The starting design is a 92-residue minibinder that lays its first strand alongside a strand of its target, an alanine, arginine and proline rich protein from Mycobacterium.

Target sequence: MPHPAAQCRQSARPTLRRRGGHAPPRSYTGQPSRTPEPGPGAVMSPRLRQAAVFADAALRRVLEVIDRRRPAAQLTPLLAPSLVDSVAAVGRSAAGGHRGAAVLRRMRLQAAGHRDPDSAAEVFGSYSRGNRIHAIACRVEQVDAAGATRWMVVALHIG

Starting binder sequence: SKIDEYVLTVEFDQEGGSIIEVEGDLIVETDEDDPDDKEIEIKNLTVTYYFKDNNGKPRKIKFNNISSDDEFFEDYLEIYKESAKESVKELN

Co-folded model of the target and the binder:
Amino acid sequence: MPHPAAQCRQSARPTLRRRGGHAPPRSYTGQPSRTPEPGPGAVMSPRLRQAAVFADAALRRVLEVIDRRRPAAQLTPLLAPSLVDSVAAVGRSAAGGHRGAAVLRRMRLQAAGHRDPDSAAEVFGSYSRGNRIHAIACRVEQVDAAGATRWMVVALHIG
Amino acid sequence: SKIDEYVLTVEFDQEGGSIIEVEGDLIVETDEDDPDDKEIEIKNLTVTYYFKDNNGKPRKIKFNNISSDDEFFEDYLEIYKESAKESVKELN
Repeated sequence: MPHPAAQCRQSARPTLRRRGGHAPPRSYTGQPSRTPEPGPGAVMSPRLRQAAVFADAALRRVLEVIDRRRPAAQLTPLLAPSLVDSVAAVGRSAAGGHRGAAVLRRMRLQAAGHRDPDSAAEVFGSYSRGNRIHAIACRVEQVDAAGATRWMVVALHIG
Repeated sequence: SKIDEYVLTVEFDQEGGSIIEVEGDLIVETDEDDPDDKEIEIKNLTVTYYFKDNNGKPRKIKFNNISSDDEFFEDYLEIYKESAKESVKELN
């Protein structure tokens, strides 16, 4: 399996341009800072942590269904109904599944709820299959059903 | 020393036509006595994923204020930093 950095390097297209065309040059009155940028120290809210745990479990199961290692019916509590059918169709059309198992590697979320930011999240991630790293994305929303609150995948993209 | 500012964008083509874009400001300080002695500071990093959703509609997810040593984007940021050094060396 190739290292992810080697795949990224093969696909990379850099473009360097001088800042500014229409803006005045920035003034610097001293040496540029050599202090590292502040790291990401943001504490994820409890609701977004729940969304992350849910999204991780859901995306892993989606990939297993596409690999035909898991029945599509097991996605029913996790995905909107039309998405369950769509994932099942992807699994059926992947004749032979010859590239190895799809394995979720990493994912990252950002709050995306309307009016209540933590009620939804957009998720970006990566999965490996064979010698390649692929992107995966979804939207998860907190939904109310029969007085209970749960998470659901409402949009999905498998790259 | 001389200070110049650039924007470096690195696009990573993905299978299916999606794109991951890493973009940032490069602040380049060149030693007046040695033009090959350059120091690079990277600021204002963003990562954007451009894709089509399950209905074929173009969408993007943008992450602002990414640290240059962010662990999640590590593989992309490693290449970005290498590209910055290579691009800046070609400025001589």

The paired strands share backbone hydrogen bonds along target residues Ser11 to Arg19, while the binder's helix rests against the target's Cys8, Arg9 and Leu16. At a second patch, the binder's aromatic Tyr49, Phe51, Phe63, Phe72 and Phe73 cover target strands bearing Arg108, Phe124 and His157. Acidic binder residues pair with several target arginines. All structures and changes in binding described here come from computation, not experiment.

Each variant is compared with the reference, the best design up to that point, beginning with the starting design.

Problem: Ile79, in the binder's helix, lies against the target's Cys8 and Arg9. What does I79V do?

Solution: Predicted binding is stronger, and the variant becomes the reference. Val79 keeps both contacts, and binder Glu78 gains a salt bridge to target Arg9. Valine is one carbon smaller, which may let the two helices fit together more comfortably.

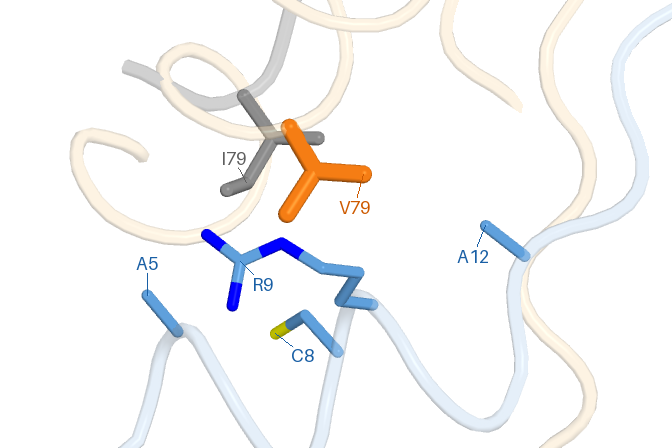
I79V, with the old side chain in gray, the new one in orange, and target Ala5, Cys8, Arg9 and Ala12 in blue. Throughout, dashed lines are the polar contacts of just the one model drawn; some don't hold up in repeat predictions, and the text doesn't count them.

Problem: Asn54, in a binder loop, touches target Leu83. How does N54L fare?

Solution: It comes out ahead in the prediction and is carried forward. Leu54 meets target Ser86 and Leu156 and forms a backbone hydrogen bond with the latter, while binder Arg59 settles against target Ala155. A nonpolar side chain probably suits this largely hydrophobic spot and positions the loop for backbone pairing.

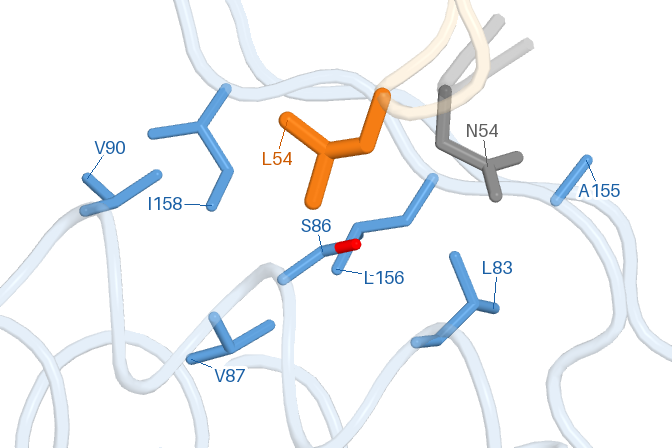
N54L among target residues including Leu83, Ser86, Val87 and Leu156.

Problem: Ile20, in the binder's second strand, contacts target Phe124. In the binder's helix, Ser83 grazes target Pro14 and Lys85 has no lasting partner on the target. What follows from combining I20L, S83L and K85E?

Solution: The result is a predicted gain, and all three substitutions join the reference. Leu20 still meets Phe124, Leu83 rests on Pro14, and Glu85 stays off the target. Elsewhere, binder Val79 reaches target Ala5 and the salt bridge from binder Glu78 disappears. Covering the proline ring is a plausible benefit, but no substitution can be credited alone.

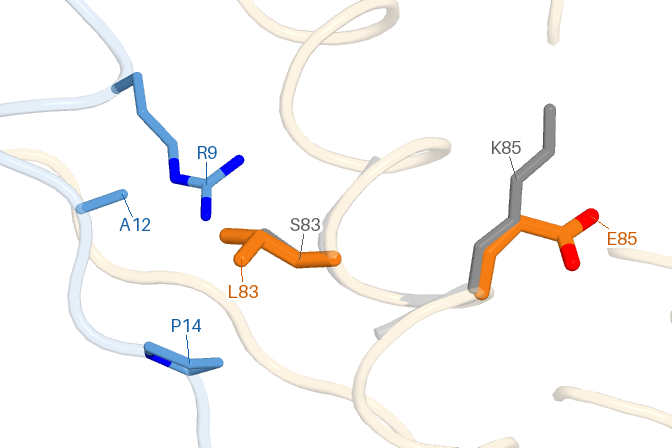
S83L and K85E, with target Arg9, Ala12 and Pro14.

Problem: Glu11, in the binder's first strand, holds target Arg13 through both a backbone hydrogen bond and a salt bridge. What happens when E11K reverses its charge?

Solution: Predicted binding is about the same, so the reference stands. Lys11 loses the salt bridge but keeps the backbone bond and lies along Arg13. Strand pairing appears to matter more here than charge.

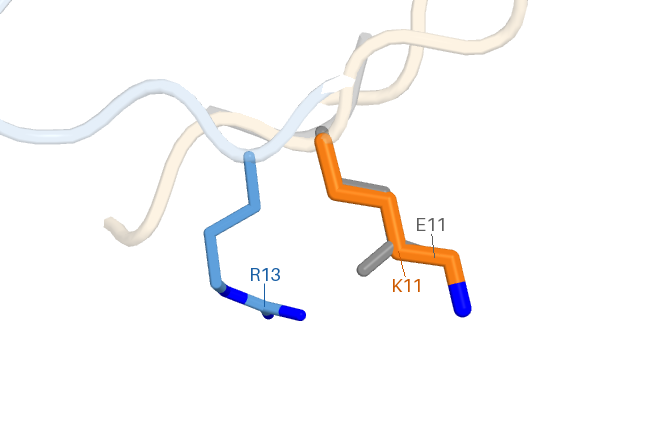
E11K beside target Arg13.

Problem: In the binder, Leu54 contacts target Ser86, Val87 and Leu156, its loop neighbor Asn55 skims the target helix around Leu83, and Val79 meets target Ala5, Cys8 and Arg9. How does a variant with L54N, N55D and V79I compare?

Solution: It falls far behind in the prediction and is dropped. Asn54 returns to Leu83 and loses the backbone bond to Leu156, Asp55 makes no stable contact, and Ile79 keeps the same partners. Binder Lys52 and Arg59 also let go of target His157 and Ala155. Undoing two earlier gains likely explains much of this, though the share of N55D is unknown.

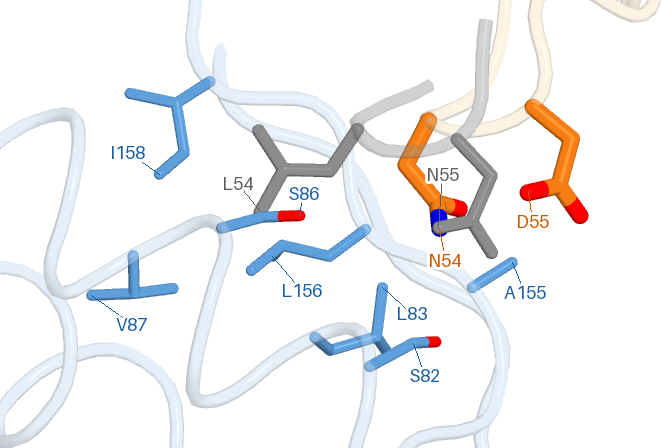
L54N and N55D, with target residues including Ser82, Leu83, Ser86 and Leu156.

Problem: In the binder's first strand, Val7 touches target Arg17 and Arg19, and Glu11 pairs with target Arg13. In its fifth, Phe63 covers target Arg108, Gln110 and Phe124. What do V7Y, E11K and F63V do together?

Solution: The combination is computed to be unfavorable and is not kept. Tyr7 retains the backbone bond to Arg17, but its side chain rests only on Arg19. Lys11 again lacks the salt bridge, and Val63 scarcely reaches the target. Since E11K alone is neutral, suspicion falls on the other two, perhaps chiefly on the missing ring at position 63.

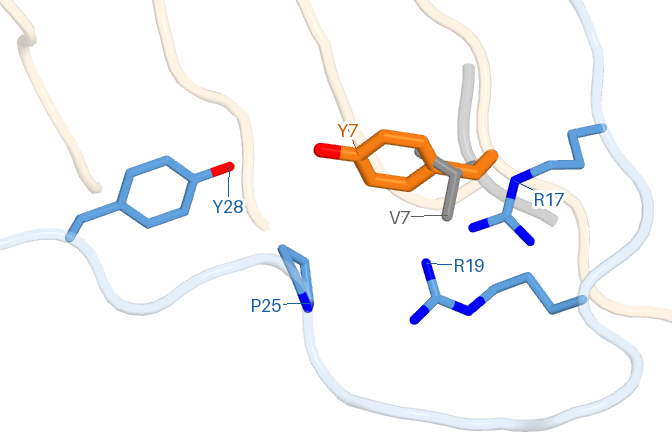
V7Y, with target Arg17, Arg19, Pro25 and Tyr28.

Problem: Leu8, in the binder's first strand, sits against target Leu16. What is the effect of L8A?

Solution: Predicted binding is weaker, and Leu8 stays. Ala8 only brushes target Thr15 and Leu16. A methyl group is probably too short to replace the hydrophobic contact between two leucines.

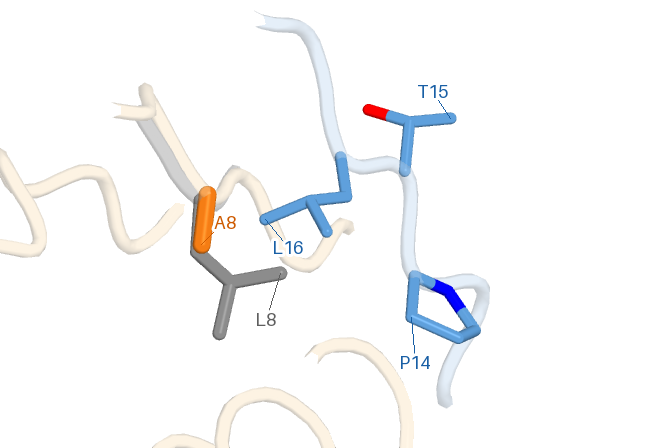
L8A near target Pro14, Thr15 and Leu16.

Problem: Phe73, in a binder loop, contacts target Arg108 and Phe124. How does F73W compare?

Solution: The two are about level by the score, and the reference is unchanged. Trp73 keeps Phe124 but leaves Arg108. The site seems to accept a larger aromatic ring without rewarding it.

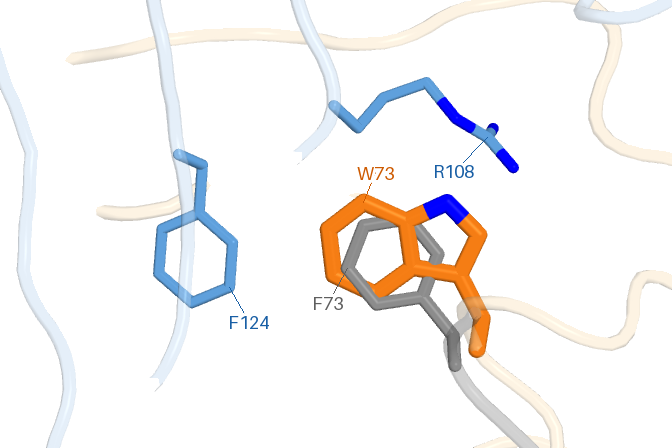
F73W beside target Arg108 and Phe124.

Problem: Val10, in the binder's first strand, nestles against target Ala12 and Pro14. What does V10Y bring?

Solution: It brings a predicted loss and is set aside. Tyr10 touches target Arg13 and Pro14, but binder Glu11 loses both its backbone bond and its salt bridge to Arg13, and binder Phe12 parts from Ala12. The bulky ring probably pries the paired strands apart locally.

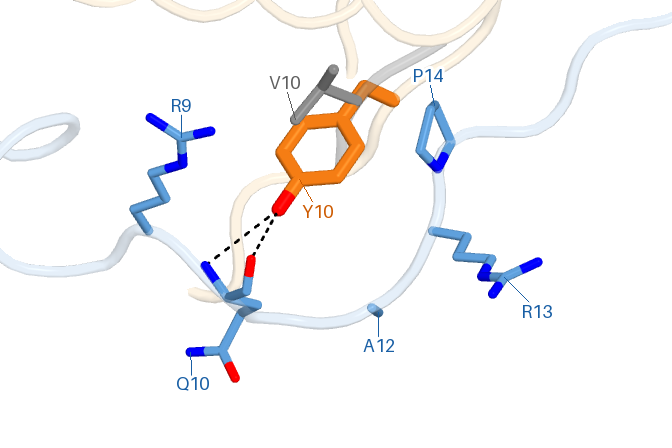
V10Y, with target residues including Ala12, Arg13 and Pro14.

Problem: Phe51, in the binder's fourth strand, lies over target Ala137 and His157. What happens with F51L?

Solution: Predicted binding is much weaker, so Phe51 is retained. Leu51 reaches His157 but not Ala137. Farther away, backbone bonds to target Ser11 and Arg106 vanish, although binder residues 54, 55 and 59 gain contacts. The broad, flat ring likely fills this site in a way that leucine, though also hydrophobic, cannot.

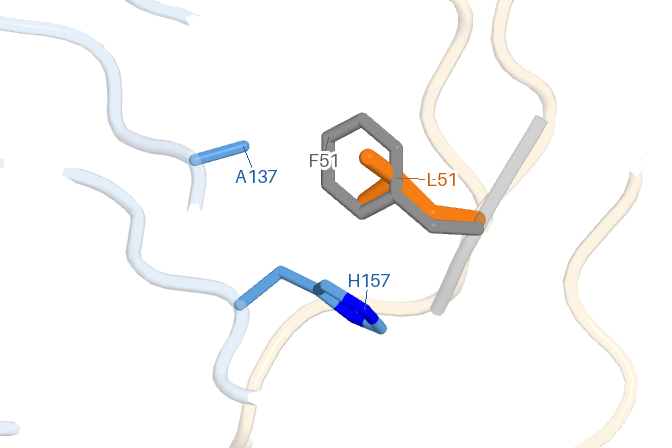
F51L beside target Ala137 and His157.

Problem: Glu82, in the binder's helix, forms a salt bridge with target Arg9. How does E82R fare?

Solution: The prediction shows essentially no change, and the reference keeps Glu82. Arg82 has no settled contact with the target. The lost bridge may be worth little, as is common where water competes for surface charges.

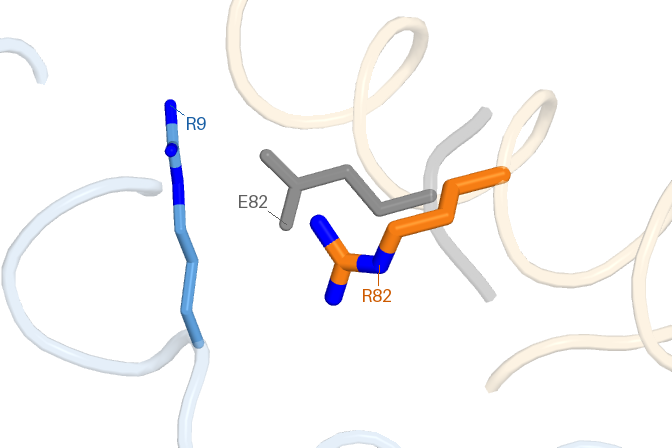
E82R, with target Arg9.

Problem: Arg59, in the binder's fifth strand, leans on target Ala155. What does R59K, which preserves the charge, do?

Solution: The variant is inferior by the score and is discarded. Lys59 does not hold on to the target. Arginine's longer reach and flat guanidinium group may supply a contact that positive charge alone does not.

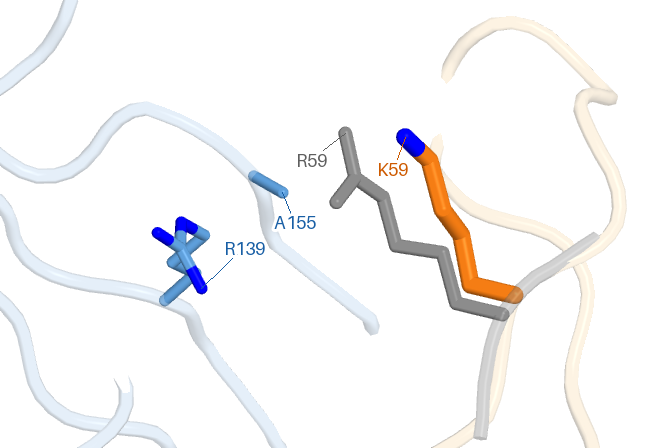
R59K, with target Arg139 and Ala155.

Problem: Binder Phe63 covers target Arg108, Gln110 and Phe124, while Glu78 and Leu91 in the binder's helix touch target Ala5 and Leu16, respectively. What comes of F63D, E78F and L91F together?

Solution: The predicted loss is large, and none is kept. Asp63 forms a salt bridge with Arg108 but gives up the ring's contacts, and binder Phe73 also leaves Arg108. Phe78 hardly meets Ala5, whereas Phe91 keeps Leu16 and adds target Arg18. Putting a charge into the aromatic cluster is a likely cause, consistent with the variant containing F63V, though neither variant isolates position 63.

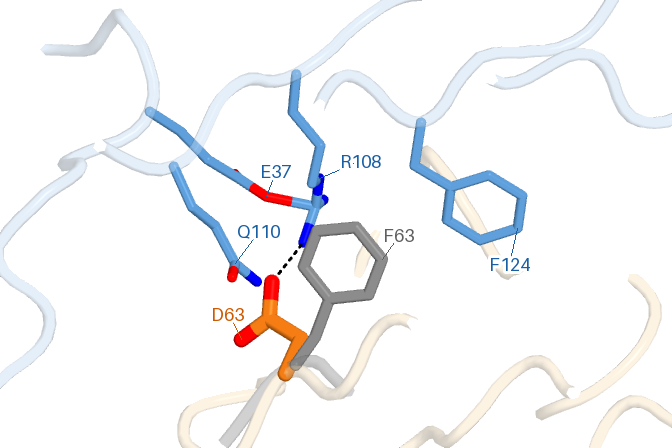
F63D, with target Glu37, Arg108, Gln110 and Phe124.

Problem: Lys62, in the binder's fifth strand, makes a backbone hydrogen bond to target Gln110. What is the effect of K62A?

Solution: It is computed to be roughly neutral and is not adopted. Ala62 makes the same bond, which suggests that the lysine side chain contributes little.

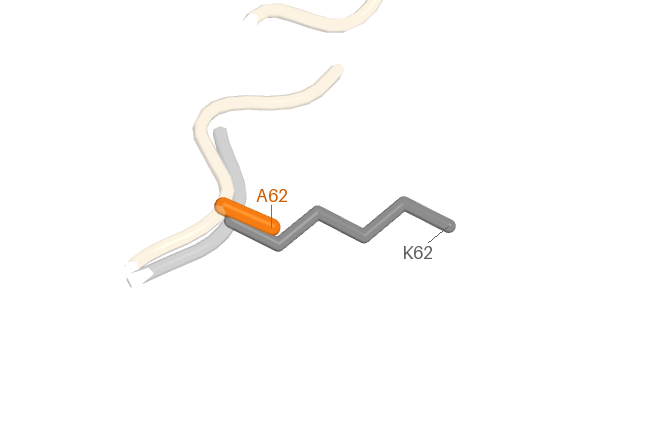
K62A, with no target residue near enough to be drawn.

Problem: Glu15, in the binder's first strand, forms a salt bridge with target Arg132 and a hydrogen bond with target His134. How does E15S compare?

Solution: It comes out about even in the prediction, leaving the reference in place. Ser15 loses both interactions and only grazes target Gly159. Those polar contacts may barely repay the cost of stripping water from the glutamate.

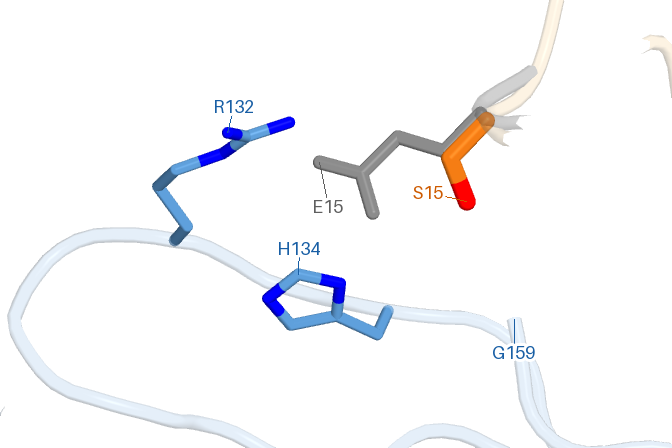
E15S, with target Arg132, His134 and Gly159.

The best design overall carries I20L, N54L, V79 in place of the original isoleucine (I79V), S83L and K85E. Its predicted binding is much stronger than that of the starting design, and its interface is modelled with confidence.

Final binder sequence: SKIDEYVLTVEFDQEGGSILEVEGDLIVETDEDDPDDKEIEIKNLTVTYYFKDLNGKPRKIKFNNISSDDEFFEDYLEVYKELAEESVKELN

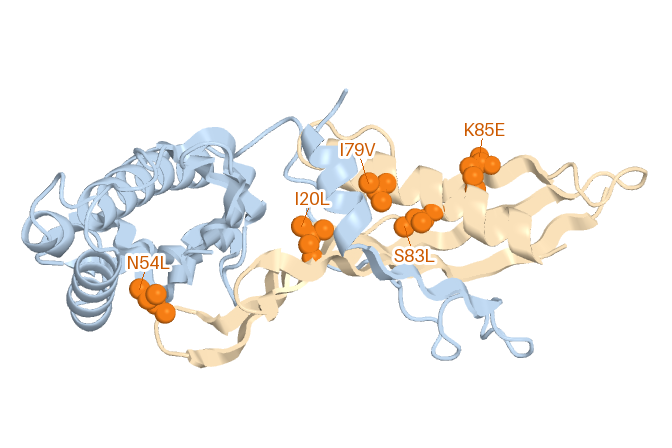
The whole final complex, with the target in pale blue, the binder in pale orange, and side chains that differ from the start as orange spheres.

Against this target, the predictions favor a binder that keeps its first strand paired with target residues Ser11 to Arg19 and supports that pairing with nonpolar side chains of suitable size. Binder position 8 does better with leucine than alanine against target Leu16, while compact valines suit positions 10 and 79. Binder Leu83 over target Pro14 may help too, although it is tested only in combination.

At the second patch, the predictions favor binder Phe51 over target Ala137 and His157, binder Leu54 beside target Leu156, and binder Arg59 against target Ala155. An aromatic ring at binder position 63 probably matters near target Arg108 and Phe124, and position 73 accepts phenylalanine or tryptophan.

Although the target is rich in arginine, the salt bridges from binder positions 11, 15 and 82 can each be given up singly at little predicted cost. The changes to avoid are those that shrink the fitted hydrophobic side chains at binder positions 8 and 51, put polar residues at 54 or probably 63, or crowd the paired strand with a bulky ring at 10.